# Substitutions in a nanobody designed against a Paenibacillus glyoxalase-family protein

## Sequences and site

Target, a putative glyoxalase/bleomycin resistance/dioxygenase family protein from Paenibacillus sp. 598K (possibly one domain of it): MVRIDYKMNHVCYIVQNIDEAIKYYIAHFNYSLEFVTYNRSDDELKIAWRNPNLLVHLAMLKGTNLRIELIEHVDFHKISAELTHAPYPHICYKVDDLSSAYQELVLKGIEFLSPPQIVRNKVKIVFFTDANNVVHELLEVL

Starting nanobody (VHH): QVQLVESGGGLVQVGGSLRLSCVVSGSDFSSRTVGWYRQAPGKRREMVADINPLDITNYAGSVKGRFTISRDNAKKTSYLQMNNVKPEDTGVYYCRLPEYESYWGQGTQVTVSS

Modelled complex:
């Protein structure tokens, strides 16, 4: 039986304004912007996060040896500082075989928010909240 | 499939100018940072310049003030304007599109002669 290797992929922050946050992290911490997409409401993301109303801006920044994901809830400004709607801040691990990792963790009692979802034919993802209420993502690059 | 195709390389005299182009297909170009890297024989590939979706540019110190990166989202193309070229600018120039894994072009040769 091959042991699943959970490799750090990114840490996600929720931000109030994605363009300002991108500029801030570039200027103060020497991150590089890899991509930013606006008004994301992919059905697969809604399922993966168990939020049918999901609408976000999403950016990925690369530092020296880590990535950070920045997410802005497009209509979150009316909900204020409470993070009552998914997506949430999270840690993402890259795995070589998401289906195997998913099954192993289900057997250990992990409850995922959804079955694995393929997003834009680029990645296979799934989210769960652990016993300590920490949100995790598993990601396989396709 | 994401593909990047560089062009515009060639022979240029010291002090001269050259414009490189990188055409991108199979990606949402406007949402991505695009960058130029170069590799001289026997050396590691090094960053030259990049431009992100917010039009923020970054330059290697060795080219700042001489090279200008730009992008045209309608044509899915990045340009590298090389002015006042020096012998140390000789190398293969690659464009790069970061995503979960980086995509690279095949490169275009620039040779600076005296």
């Amino acid at each position: 039986m091959v042991r699943i290797d959970y490799k750090m992929n990114h840490v996600c922050y929720i931000v109030q304004n994605i363009d300002e946050a991108i500029k801030y992290y570039i200027a103060h911490f020497n991150y590089s912007l890899e991509f930013v997409t606006y008004n994301r409401s992919d059905d697969e993301l809604k399922i993966a996060w168990r939020n049918p109303n999901l609408l976000v801006h999403l950016a990925m920044l690369k530092g020296t040896n880590l990535r950070i994901e920045l997410i802005e809830h497009v209509d979150f400004h009316k909900i204020s500082a409470e993070l009552t709607h998914a997506p949430y801040p999270h840690i993402c691990y890259k795995v070589d075989d998401l289906s195997s990792a998913y099954q192993e963790l289900v057997l250990k009692g992990i409850e995922f928010l959804s079955p694995p979802q393929i997003v834009r034919n680029k990645v296979k993802i799934v989210f769960f909240t652990d016993a300590n209420n920490v949100v995790h993502e598993l990601l396989e690059v396709l | 499939q994401v593909q990047l195709v560089e062009s515009g390389g060639g022979l240029v005299q010291v002090g001269g100018s050259l414009r490189l182009s990188c055409v991108v297909s199979g990606s949402d170009f406007s949402s991505r940072t695009v960058g130029w890297y170069r590799q001289a024989p026997g050396k590691r590939r090094e960053m030259v310049a990049d431009i992100n979706p917010l039009d923020i540019t970054n330059y290697a110190g060795s080219v700042k003030g001489r090279f200008t990166i730009s992008r045209d989202n309608a044509k899915k193309t990045s340009y590298l304007q090389m002015n006042n070229v020096k012998p140390e600018d000789t190398g293969v120039y690659y464009c790069r599109l970061p995503e979960y894994e980086s995509y690279w072009g095949q490169g275009t040769q620039v040779t600076v002669s005296s």

The site lay mainly on the target's β-strands. The binder's CDR1 loop paired with the strand running from Leu33 to Val36, CDR2 reached helical Ile22, and CDR3 met Glu34, Lys122, Val123, Leu139 and Val141. Residues are numbered sequentially along each chain, not by an antibody scheme.

All structures and binding effects described here were computed, and none was measured. Each step made one substitution in the parent sequence, meaning the best design up to that point, and was compared with it.

## Side-chain packing and the paired strand

The first step, Y100L, replaced a CDR3 tyrosine that rested on the target's Val123, Leu139 and Val141. On this prediction, the substitution would weaken binding, and it was dropped. The variant had no reliable bound structure. Leucine is hydrophobic, but it probably could not cover this patch as a broad, flat ring did.

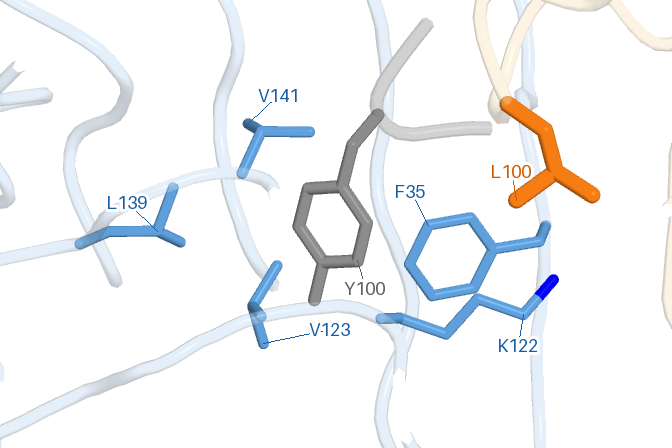
Y100L near the target's Val123, Leu139 and Val141, with the old side chain gray, the new one orange and target residues blue. Each close-up shows one of several predicted models, with close polar atoms joined by dashes; the discussion ignores those that don't recur across predictions.

L54Y changed a CDR2 leucine that lay against the target's Ile22. Modeling suggested that the binder gained affinity, and this variant became the parent sequence. Tyr54 kept the Ile22 contact, added the target's Leu33, and hydrogen-bonded to its Asp19 and Tyr38. Elsewhere, the binder's Arg96 gained a salt bridge to target Glu34, while the binder's Asn52 lost contact with Leu33. A ring tipped with a hydroxyl appeared to suit a hydrophobic spot with a polar rim.

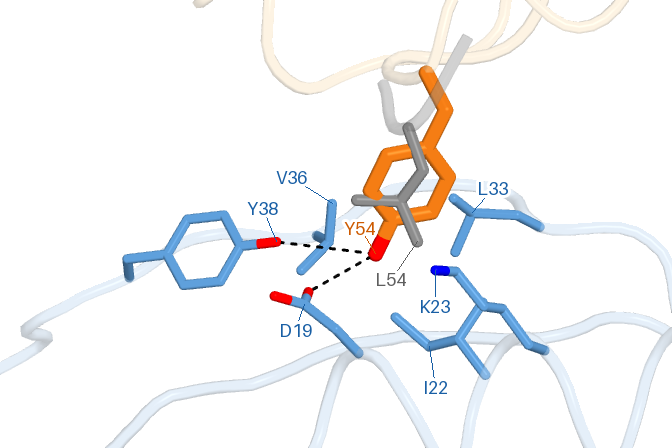
L54Y with the target's Asp19, Ile22, Leu33 and Tyr38.

R32H altered a CDR1 arginine that leaned on the target's Phe35. Introducing it decreased predicted affinity, so arginine stayed. His32 still touched Phe35, and the binder's Ser31 and Glu99 gained contacts. However, the binder's Gly26, Arg96 and Tyr100 lost their links to target Lys122, Glu34 and Val123, respectively. These indirect losses may have outweighed the gains.

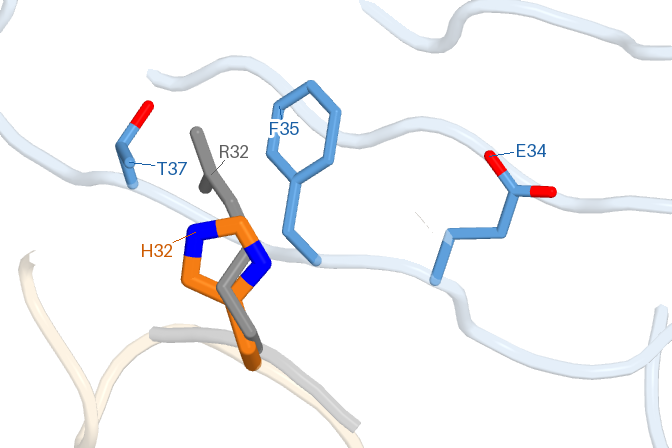
R32H with the target's Glu34, Phe35 and Thr37.

Y54T replaced the binder tyrosine that contacted the target's Asp19, Ile22, Leu33 and Tyr38. Binding was predicted to be much weaker, and the parent sequence stood. The variant could not be placed on the target with confidence. Threonine also has a hydroxyl, but was presumably too short to fill the space and reach the polar partners.

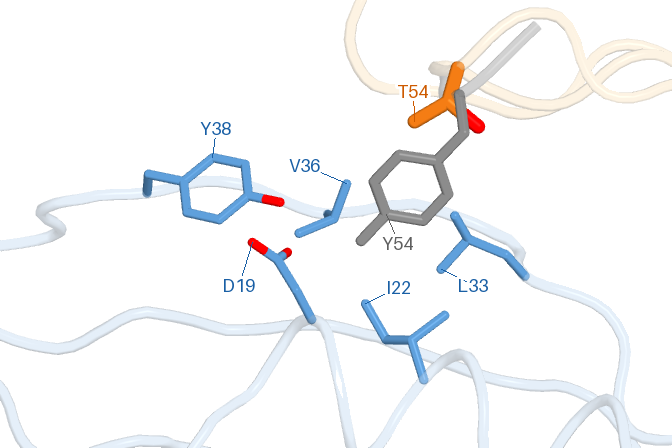
Y54T with the target's Asp19, Ile22, Leu33 and Tyr38.

Y100W exchanged the binder tyrosine that now sat on the target's Val123 and Leu139. In the model, the binder retained about the same affinity, and tyrosine was kept. Trp100 preserved both contacts and also reached the target's Phe35 and Met60. The patch seemed to accept either aromatic ring, with no clear benefit from the extra surface.

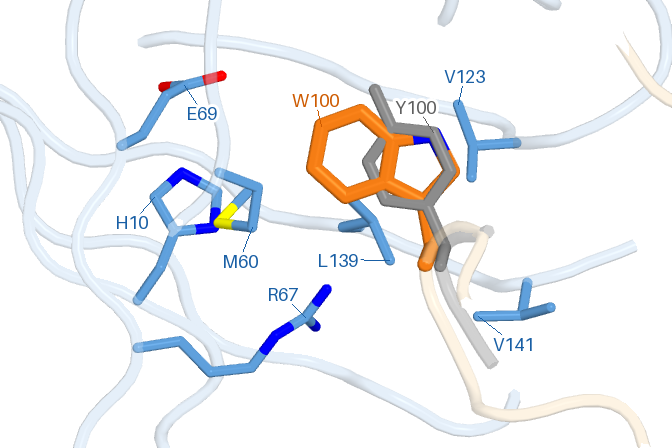
Y100W with the target's Met60, Val123 and Leu139.

S31T added a methyl group to a CDR1 serine whose backbone hydrogen-bonded to that of the target's Val36. The substitution sharply decreased predicted affinity and was discarded. No dependable complex emerged. A backbone bond does not itself require serine, but extra bulk may have crowded the closely paired chains.

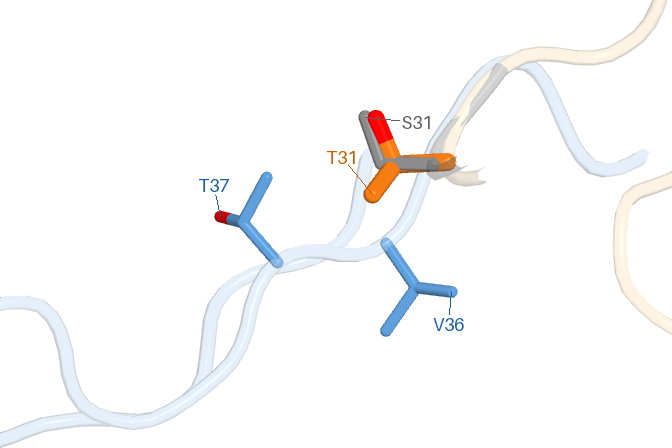
S31T with the target's Val36 and Thr37.

## CDR3 against the target's strands

Y100M returned to the binder tyrosine lying on target Val123 and Leu139. On this prediction, methionine would make binding far weaker, and it was not adopted. The binding mode became uncertain. Together with the leucine result, this suggested that hydrophobicity alone could not replace a rigid aromatic face.

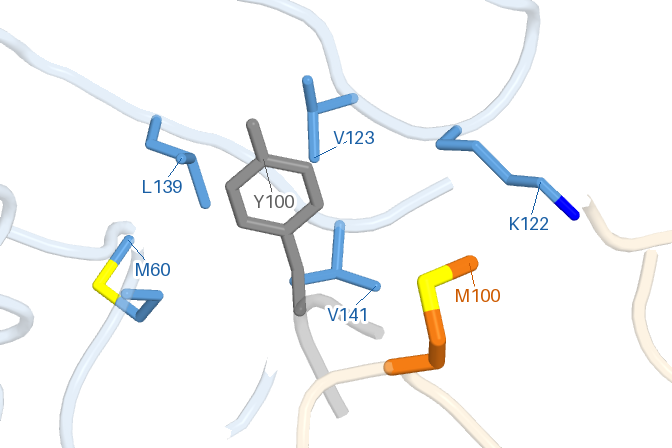
Y100M with the target's Met60, Val123, Leu139 and Val141.

E101L replaced a binder glutamate that formed a salt bridge with the target's Lys94 and touched its Val141. Modeling suggested a large loss of affinity, so glutamate remained. There was no trustworthy structure to inspect. Leucine might suit a neighboring valine, but it cannot pair with lysine, and that charge pairing probably mattered more.

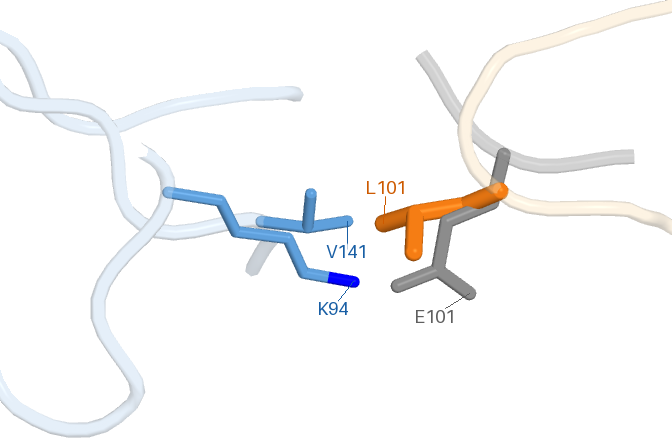
E101L with the target's Lys94 and Val141.

E99W changed a binder glutamate that only grazed the target's Glu34, Phe35 and Lys122. Introducing tryptophan greatly decreased computed affinity, and the variant was set aside. It settled into no convincing position. Sparse contacts evidently did not imply spare room: the large ring may have disrupted the loop, and it removed a negative charge near a target lysine.

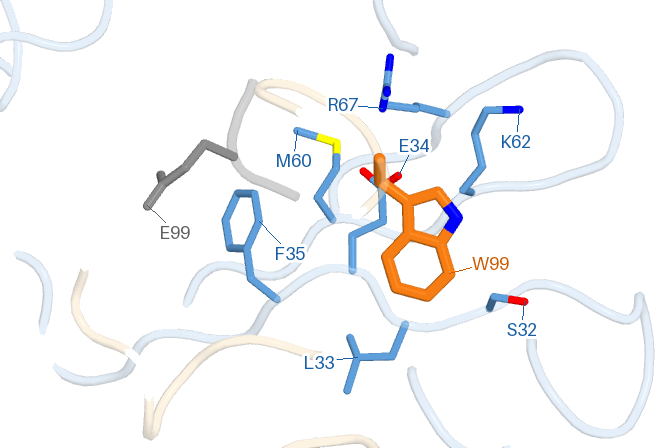
E99W with the target's Glu34, Phe35, Lys62 and Arg67.

Y100R put a charged side chain in place of the binder ring on target Val123 and Leu139. The predicted binding was far weaker, and the parent sequence was unchanged. Again, no bound arrangement was well supported. Arginine's flat but charged tip was probably a poor match for this nonpolar surface.

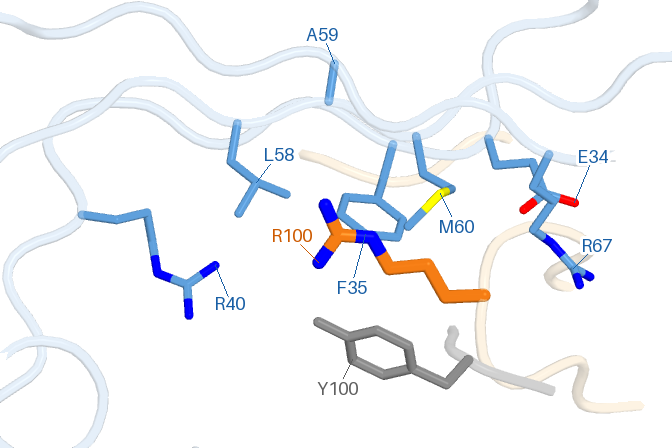
Y100R with the target's Phe35, Leu58, Met60 and Arg67.

P98T replaced a binder proline that pressed against the target's Glu34. The modeled binder lost affinity, and threonine was not retained. Thr98 still touched Glu34, but the binder's Thr33 no longer packed against that residue, and the salt bridge from the binder's Arg96 disappeared. The branched side chain may have displaced these other partners of Glu34.

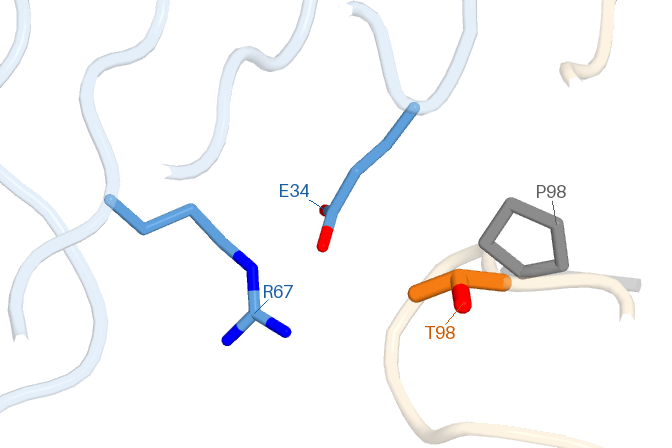
P98T with the target's Glu34 and Arg67.

## CDR2 and CDR1 contacts

Y54R exchanged the binder tyrosine that lay on target Ile22 and Leu33 and bonded to Asp19 and Tyr38. It decreased predicted affinity substantially, so tyrosine stayed. No credible complex was obtained. Although arginine could in principle pair with Asp19, it likely lacked the hydrophobic packing that both leucine and tyrosine had supplied.

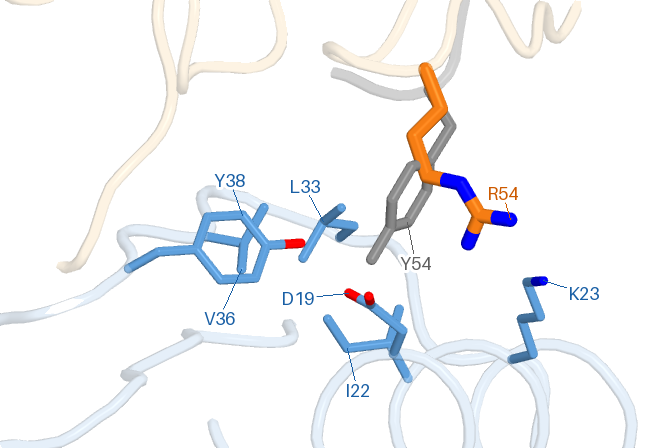
Y54R with the target's Asp19, Ile22, Lys23 and Tyr38.

G26S added a side chain to a CDR1 glycine whose backbone hydrogen-bonded to the target's Lys122. On this prediction, binding would be weaker, and glycine was kept. Ser26 made no persistent target contact. The binder's Asp28 gained a salt bridge to Lys122, but its Arg32 came close to that same positive charge, and its Arg96 lost the bridge to target Glu34. Glycine may have allowed a loop shape that serine disfavored.

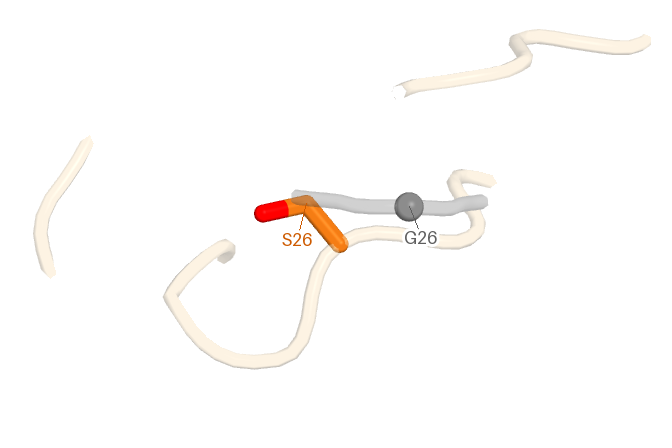
G26S, with no target residue near enough to be drawn.

S31K lengthened the binder serine that paired through its backbone with target Val36. Modeling suggested that the binder lost much of its affinity, and the substitution was rejected. Its placement on the target was unresolved. With threonine and lysine faring similarly, the simplest inference was that this position needed a small side chain.

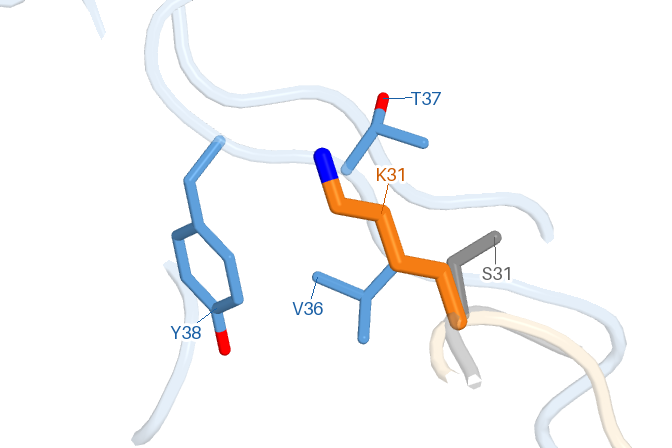
S31K with the target's Val36, Thr37 and Tyr38.

## The surroundings of Glu34 and Lys122

P98G removed the binder's proline ring from beside the target's Glu34. Introducing glycine increased predicted affinity, and the variant became the parent sequence, now carrying L54Y/P98G. Gly98 only brushed target Glu34 and Phe35, while the binder's Arg96 came near the like charges of target Lys62 and Arg67. These contacts did not explain the gain. Less bulk and a freer backbone may have let CDR3 settle better, which would also fit the threonine result.

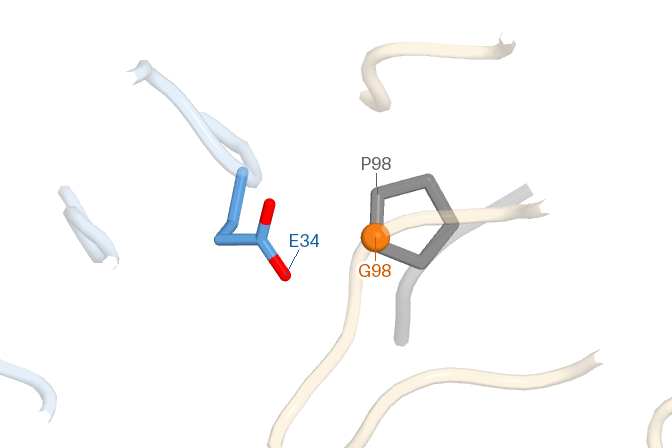
P98G with the target's Glu34.

G26R replaced the binder glycine whose backbone bonded to target Lys122. Binding was predicted to be far weaker, and the substitution was not carried forward. Arg26 lay against Lys122, bringing two positive charges together, although the binder's Arg96 was no longer close to target Lys62. Repulsion probably added to the cost of losing glycine that serine had already suggested.

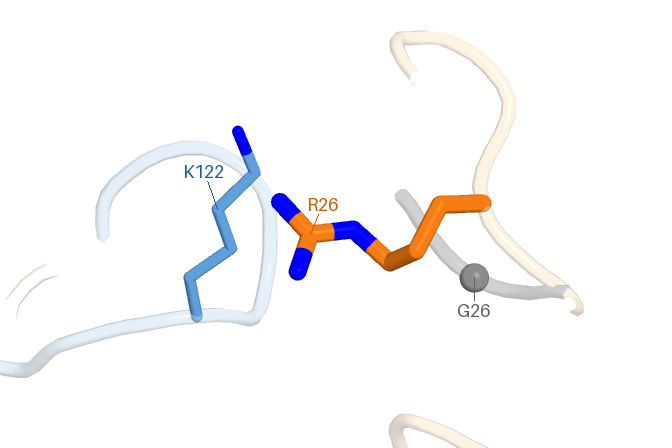
G26R with the target's Lys122.

E99D shortened the binder glutamate whose backbone by then hydrogen-bonded to the target's Arg67. Modeling suggested a gain in affinity, and the substitution was kept. Asp99 preserved the backbone bond and formed a salt bridge with target Lys122. The shorter acid probably held its charge in a better position, consistent with a site that had disfavored bulky, neutral tryptophan.

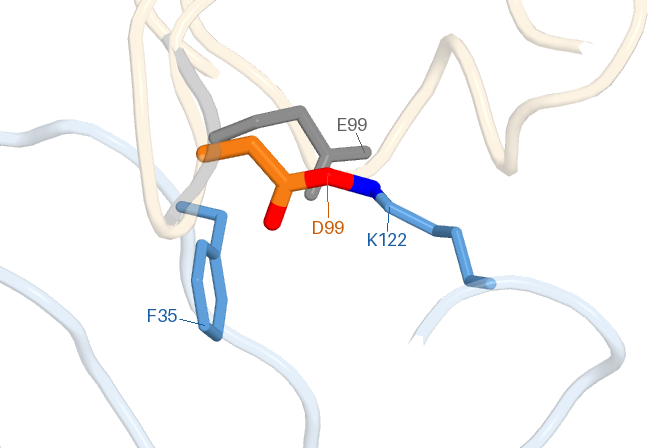
E99D with the target's Phe35 and Lys122.

## The resulting interface

The best design carried L54Y/P98G/E99D: QVQLVESGGGLVQVGGSLRLSCVVSGSDFSSRTVGWYRQAPGKRREMVADINPYDITNYAGSVKGRFTISRDNAKKTSYLQMNNVKPEDTGVYYCRLGDYESYWGQGTQVTVSS

Its predicted binding was far stronger than that of the starting nanobody, although confidence in the modeled interface was only moderate. Two like-charge pairs remained: binder Arg32 near target Lys122, and binder Arg96 near target Arg67.

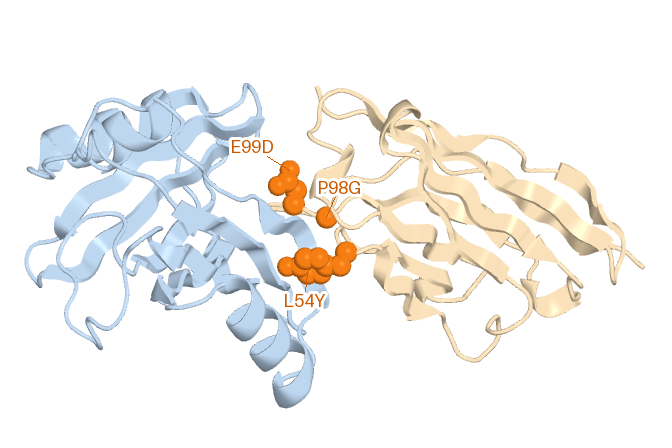
The final complex, with the target pale blue, the binder pale orange and the side chains that differ from the start shown as orange spheres.

## What the predictions favored

The predictions favored a binder whose Ser31 and Thr33 paired with the backbone of the target's Val36 and Glu34, flanked by two aromatic residues. At binder position 54, tyrosine combined packing on target Ile22 and Leu33 with hydrogen bonds to Asp19 and Tyr38. At position 100, tyrosine or tryptophan covered target Val123 and Leu139, and in the final design Tyr100 also reached His10, Phe35 and Met60.

Charged contacts completed the modeled interface, with binder Asp99, Glu101 and Arg96 paired to target Lys122, Lys94 and Glu34, respectively. Arginine was preferred to histidine at binder position 32, against target Phe35. Small residues did best at three binder positions: glycine at 26 and 98, and serine at 31.

The predictions argued against nonaromatic residues at binder positions 54 and 100, added bulk at 31, 98 or 99, a hydrophobic replacement for Glu101, and any side chain tried at 26, especially a positive one facing the target's Lys122.